Scientist: The target is deoxyribose-phosphate aldolase, with the sequence MPAWPWGSLTGRGLNMTITTTTLGKGVSQLAFDEGWLEQVHVNLPGANRRAQEILAGRSLKKQWQVAWQLRAVTLIDLTTLSGDDGPSNVRRLCCKAKRPVRQDLLDALGLSHKELTVAAVCVYPSRVADAVGTLKSIGCDIPVASVATGFPSGQTGLWSRLDEIRQAVAAGAKEIDIVVNRTLVLSAKWNELYQELRTCRQACGEAHMKTILAVGELGSLTNVYRASLVAMMAGSDFIKTSTGKETVNATFPAGVVMTRAIWEYYQRTGFKVGFKPAGGIRTAKDALCWLTLIAEELGIEWLQPELFRLGASSLLLDIERQIFTHVTGRYAAAQDFAMA

The starting minibinder is MSSIFDLFRILLELGQSDDPEDKKEFRRILRYFKKNTKEFSREARRAYKKNGGSSDNSDENLYLFFAEFVEGIDDDDEDDIEDLLLFLDIVLI

Colleague: All the structures and outcomes we discuss are computed predictions, not measurements.

Scientist: The first mutant combines binder swaps p.Leu64Val, p.Asp83Glu and p.Ile90Glu. Leu64 grazes target Arg330, Asp83 pairs with target Arg58 and contacts Trp64 and Trp68, and Ile90 rests on target Leu70 and Arg71. What happens?

Colleague: Predicted binding is reduced, so we keep the starting design. No reliable pose emerges. Putting a charge against target Leu70 may be costly, but the swaps can't be separated.

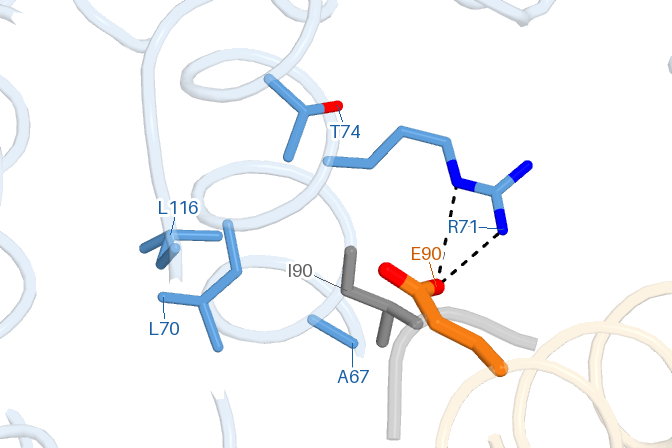
Binder swap p.Ile90Glu near target Leu70 and Arg71, with the old side chain gray, the new one orange and target residues blue. Only one of the repeated predictions is pictured each time, with dashes for its possible hydrogen bonds; the text goes by what most predictions agree on, which may be fewer bonds.

Scientist: What about p.Leu86Ile? Leu86, in the binder's fourth helix, lies against target Trp68, Arg71 and Leu303.

Colleague: The modelled interaction gets stronger, and this becomes the working design. Ile86 keeps only Trp68, but the pose shifts, and binder Tyr48 and Gly53 gain contact with target Ala108. The benefit may come from reseating the whole binder.

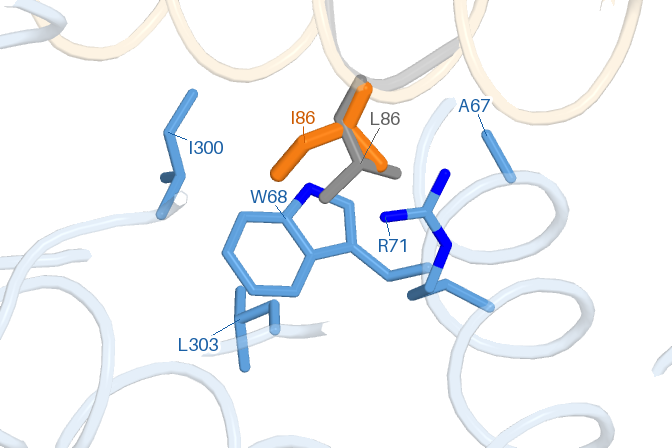
Swap p.Leu86Ile beside target Trp68, Arg71 and Leu303.

Scientist: And p.Glu78Asp with p.Ile90Tyr? Glu78 has no lasting target contact, while Ile90 sits on target Leu70.

Colleague: That mutant is far inferior by the score and is dropped. Asp78 stays unengaged. Tyr90 adds target Lys114 and Leu116, but the binder moves and its Asp79 loses a backbone hydrogen bond to target Arg58. The ring may be too bulky here.

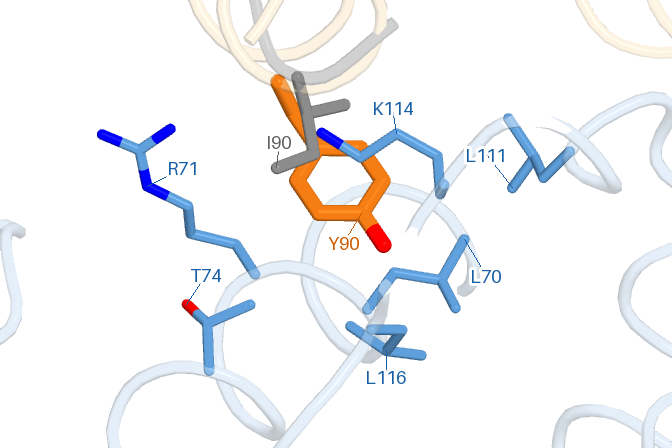
Swap p.Ile90Tyr near target Leu70, Lys114 and Leu116, with the old binder overlaid on the new pose.

Scientist: Next come p.Ile73Phe, p.Asp83Asn and p.Val91Ala. Loop residue Ile73 touches target Trp64, Asp83 still bridges to target Arg58 beside the tryptophans, and Val91 meets target Leu111.

Colleague: They are predicted to strengthen binding, and all enter the working design. In a shifted pose, Phe73 lies on Trp64, Asn83 hydrogen-bonds to Arg58 and Trp68, and Ala91 only brushes the target. A neutral amide may suit those aromatic surroundings, though no swap earns individual credit.

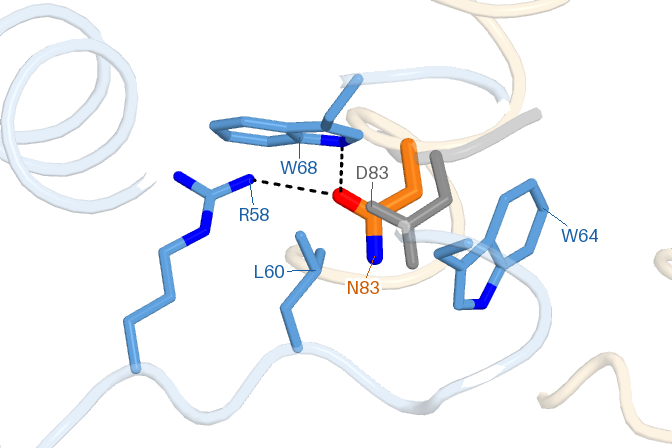
Swap p.Asp83Asn among target Arg58, Trp64 and Trp68, with the old binder overlaid on the new pose.

Scientist: How about p.Phe5Glu, p.Glu13Ile and p.Ala47Arg? Phe5 leans on target Lys114, Glu13 skims target Thr17 through Thr19, and Ala47 hardly reaches target Pro2.

Colleague: This mutant is predicted to bind more tightly and becomes the working design. Glu5 forms a salt bridge with Lys114, and Ile13 meets target Met16. Arg47 hydrogen-bonds to the backbone of target Pro2 and Ala3 and lies along Trp4. Charge pairing and a better hold on the target's N-terminal stretch could both contribute.

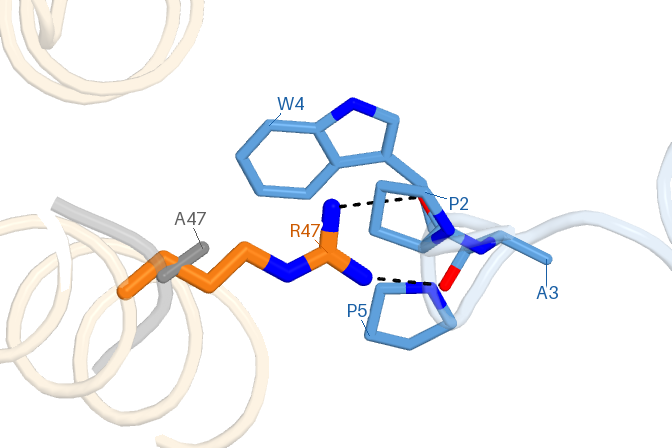
Swap p.Ala47Arg beside target Pro2, Ala3 and Trp4.

Scientist: Does p.Ile13Leu matter? Ile13, in the first helix, contacts target Met16.

Colleague: Predicted binding is essentially unchanged, so Ile13 stays. Leu13 touches target Ile18 instead, suggesting that this loop accepts either hydrophobic shape.

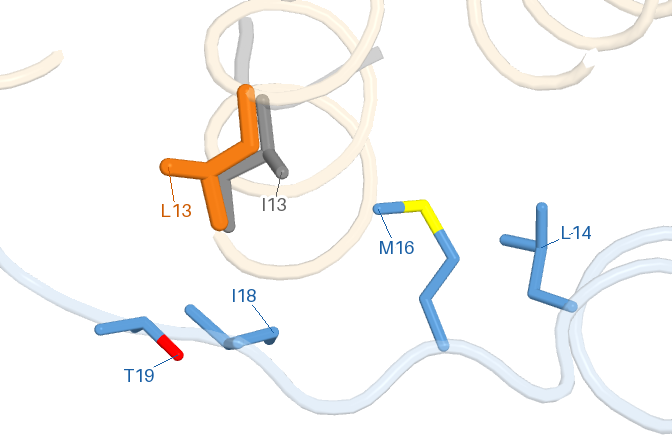
Swap p.Ile13Leu near target Met16 and Ile18.

Scientist: Consider p.Phe69Leu, p.Asp79Leu and p.Ile93Val. Phe69 covers target Gln63 and Trp64, Asp79 pairs with target Arg58 near the like-charged Glu296, and terminal Ile93 touches target Leu116.

Colleague: The modelled interaction gets weaker, and we leave these behind. Each new side chain keeps its packing partners, but Leu79 cannot form the salt bridge. That loss plausibly outweighs any relief from repulsion, although the other swaps may share the blame.

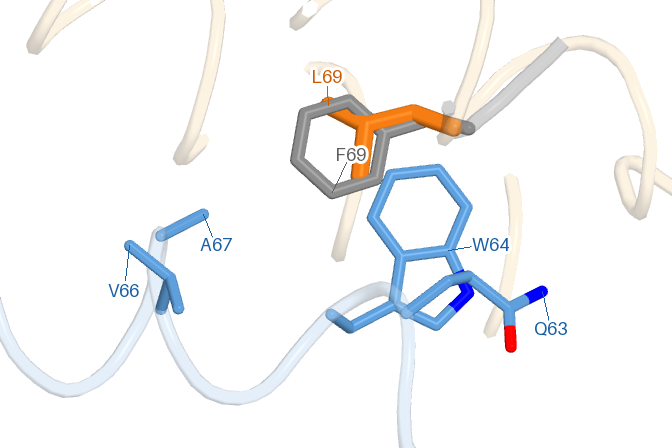
Swap p.Phe69Leu beside target Gln63 and Trp64.

Scientist: What of p.Ser55Asn, p.Asp79Ala and p.Phe87Ile? Ser55 lightly touches target Asp107 and Ser112, Asp79 has its Arg58 bridge, and Phe87 grazes target Trp64 and Ala67.

Colleague: Predicted binding is sharply reduced, so the working design stands. Ile87 settles against Trp64 and Ala67, and Asn55 brushes target His113, but Ala79 loses contact. Binder Ser58 and Asn61 also lose hydrogen bonds to the target backbone. Suspicion again falls on removing the acid, without isolating it.

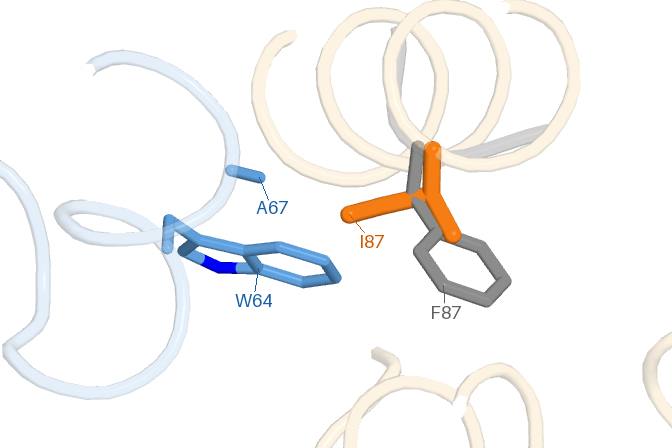
Swap p.Phe87Ile beside target Trp64 and Ala67.

Scientist: And p.Ala44Trp alone? Ala44, in the second helix, sits against target Trp4.

Colleague: It is predicted to weaken binding and isn't kept. Trp44 finds no stable partner, the pose changes, and binder Ile4, Tyr32 and Phe33 lose contacts with target Trp6 or Leu9. There is probably too little room for a large ring.

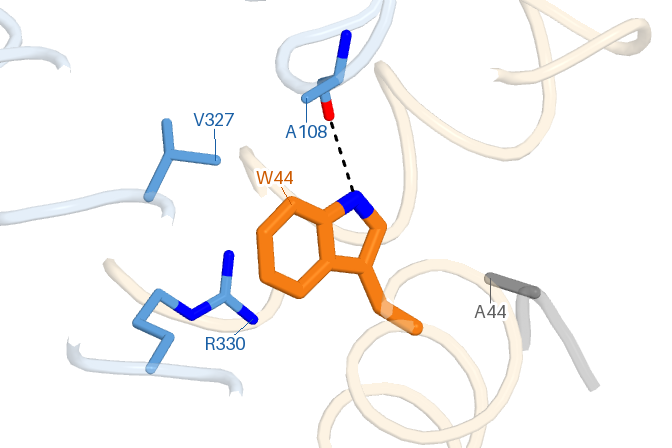
Swap p.Ala44Trp with target Ala108, Val327 and Arg330, the old binder overlaid on the new pose.

Scientist: Now take p.Ile4Val, p.Glu43Asn and p.Phe65Tyr. Ile4 contacts target Trp4 and Trp6, and Glu43 target Pro5. Phe65, in the third helix, nestles among target Val66, Leu70 and Leu109.

Colleague: By the score, this is much inferior, and we discard it. The binder shifts, and Val4 and Asn43 disengage. Tyr65 hydrogen-bonds to the backbone of target Ala67 but loses Leu70. Its hydroxyl may suit that greasy patch poorly, though the N-terminal losses could matter too.

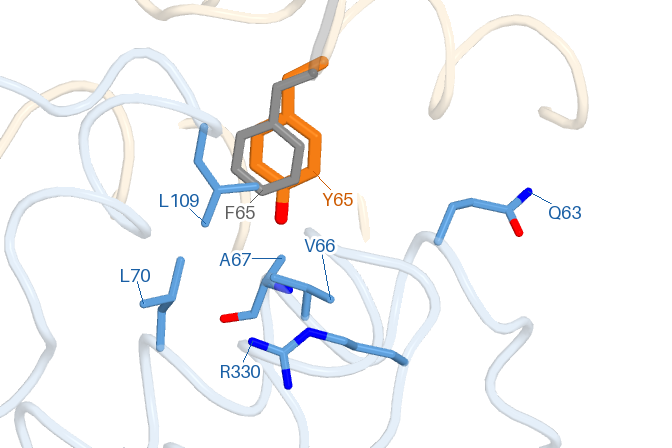
Swap p.Phe65Tyr near target Val66, Ala67, Leu70 and Leu109.

Scientist: What do p.Leu84Met and p.Asp89Glu do? In the fourth helix, Leu84 touches target Trp64, and Asp89 forms a salt bridge with target Arg71.

Colleague: Predicted binding is improved, and both join the working design. The partners stay the same, while binder Asp80 gains packing against target Trp64 and binder Phe69 against target Ala67. Longer, flexible side chains may let the helix settle more comfortably.

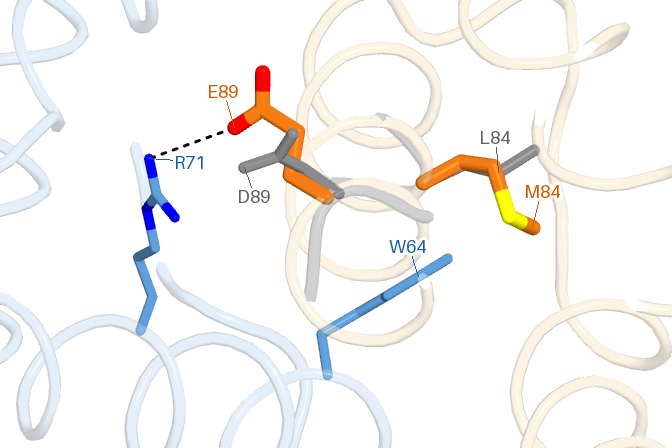
Swaps p.Leu84Met and p.Asp89Glu with target Trp64 and Arg71.

Scientist: Then p.Tyr63Glu with p.Asn83Arg? Tyr63 just reaches target Trp6. Asn83 lies against target Trp64 and Trp68, hydrogen-bonding to the latter.

Colleague: The mutant is predicted to bind far more weakly, so neither carries forward. Glu63 makes no lasting contact. Arg83 loses the hydrogen bond and brings positive charge near target Arg58. Repulsion is a likely contributor, and in the altered pose binder Ile4 also leaves target Trp4 and Trp6.

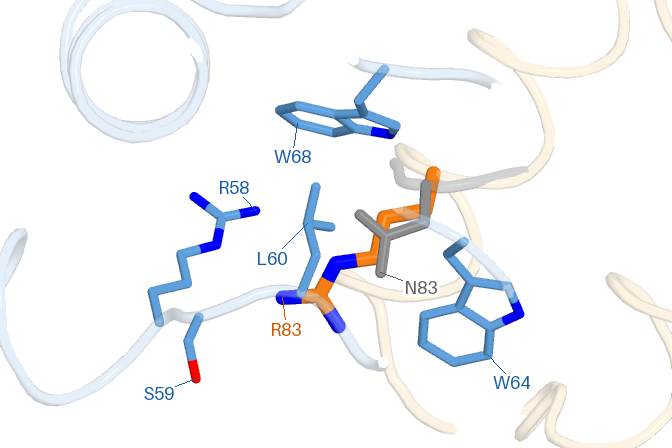
Swap p.Asn83Arg near target Arg58, Trp64 and Trp68.

Scientist: How do p.Ser3Lys and p.Asn61Lys fare? Ser3 hydrogen-bonds to target Trp4, while Asn61 bonds to the backbone of target Asp107 and touches Ala108.

Colleague: They score about level with the working design, which stays. Lys3 rests on Trp4, and Lys61 preserves the asparagine's contacts. A backbone oxygen can presumably accept either donor.

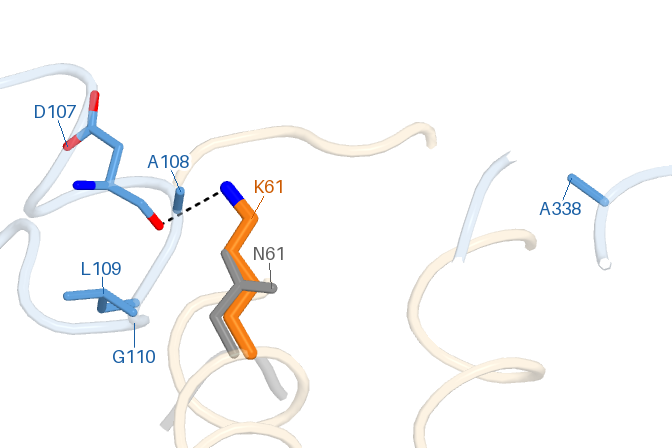
Swap p.Asn61Lys beside target Asp107 and Ala108.

Scientist: What about p.Phe65Trp, where the phenyl ring meets target Val66, Leu70 and Leu109?

Colleague: The modelled interaction hardly changes, and Phe65 remains. Trp65 adds target Ala67 and Leu111, but binder Phe69 loses target Val66 and Ala67. The larger ring seems to take over some of its neighbor's packing.

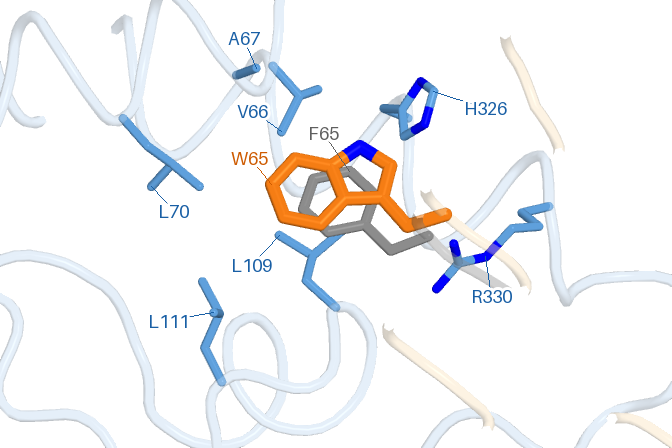
Swap p.Phe65Trp among target Val66, Ala67, Leu70, Leu109 and Leu111.

Scientist: And p.Ile4Val by itself? Ile4 touches target Trp4 and Trp6.

Colleague: Predicted binding is much the same, so we retain Ile4. Val4 keeps Trp6, which apparently suffices. This swap alone therefore seems unlikely to explain the earlier drop with Asn43 and Tyr65.

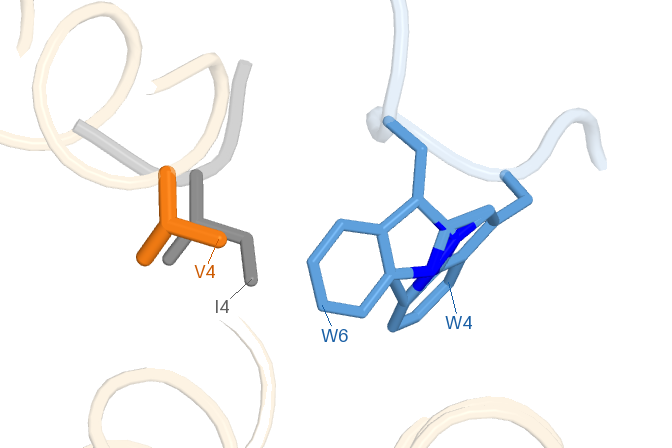
Swap p.Ile4Val beside target Trp4 and Trp6.

Scientist: What happens with p.Phe65Met, at that same patch of target Val66, Leu70 and Leu109?

Colleague: It is inferior by the score and is set aside. Met65 keeps only Leu109, and binder Glu68 loses its hydrogen bond to target His326. The patch seems to need a broad, largely nonpolar ring that a slender chain can't replace.

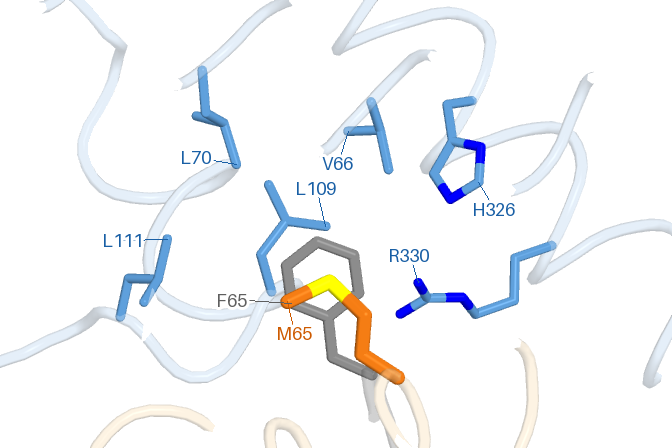
Swap p.Phe65Met near target Val66, Leu70 and Leu109.

Scientist: And p.Ser3Pro with p.Phe69Ile? Ser3 has its hydrogen bond to target Trp4, and Phe69 spans target Gln63, Trp64, Val66 and Ala67.

Colleague: Predicted binding is about unchanged, and the working design holds. Pro3 lies against Trp4. Ile69 keeps only Trp64, while binder Phe87 picks up target Ala67, perhaps compensating.

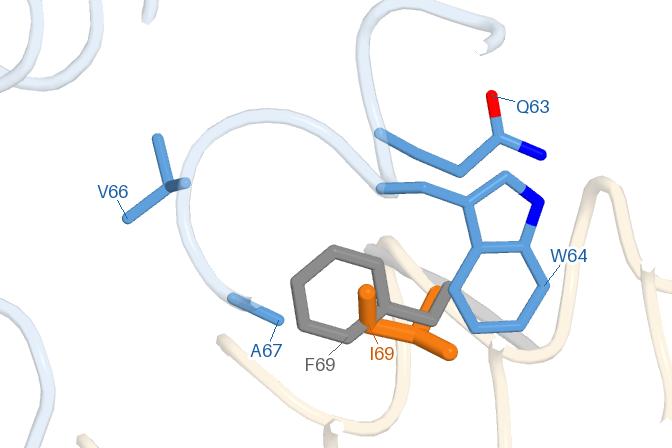
Swap p.Phe69Ile near target Gln63, Trp64, Val66 and Ala67.

Scientist: Which design comes out best overall?

Colleague: The one that gained p.Leu84Met and p.Asp89Glu. It also carries p.Phe5Glu, p.Glu13Ile, p.Ala47Arg, p.Ile73Phe, p.Asp83Asn, p.Leu86Ile and p.Val91Ala. It is far superior to the start by the score, with a confidently predicted interface.

Its sequence is MSSIEDLFRILLILGQSDDPEDKKEFRRILRYFKKNTKEFSREARRRYKKNGGSSDNSDENLYLFFAEFVEGFDDDDEDDIENMLIFLEIALI

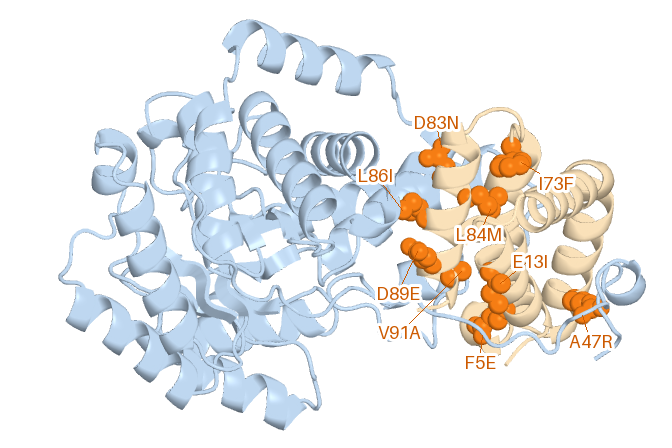
The final complex, with the target pale blue, the binder pale orange and side chains that differ from the start as orange spheres.

Scientist: So what does this target want from a binder?

Colleague: The predictions favor hydrophobic cover along the target helix from Trp64 to Arg71. That means phenylalanine or tryptophan at binder position 65 and isoleucine at 86, supported by Phe69, Phe73, Met84 and Ile90, with neutral Asn83 beside the target's tryptophans.

Around that core, they favor acids facing the target's positive charges: binder Asp79 and Glu82 at Arg58, Asp80 at Lys61, Glu89 at Arg71 and Glu5 at Lys114. The target's N-terminal stretch suits a small residue at binder position 44, a hydrogen-bonding Arg47, and aliphatic side chains at 4 and 13.

The clearest things to avoid are tryptophan at binder position 44 and methionine at 65. Less certainly, since these came with other swaps, the predictions disfavor losing the acid at 79, arginine or glutamate at 83, tyrosine at 65, and glutamate or tyrosine at 90.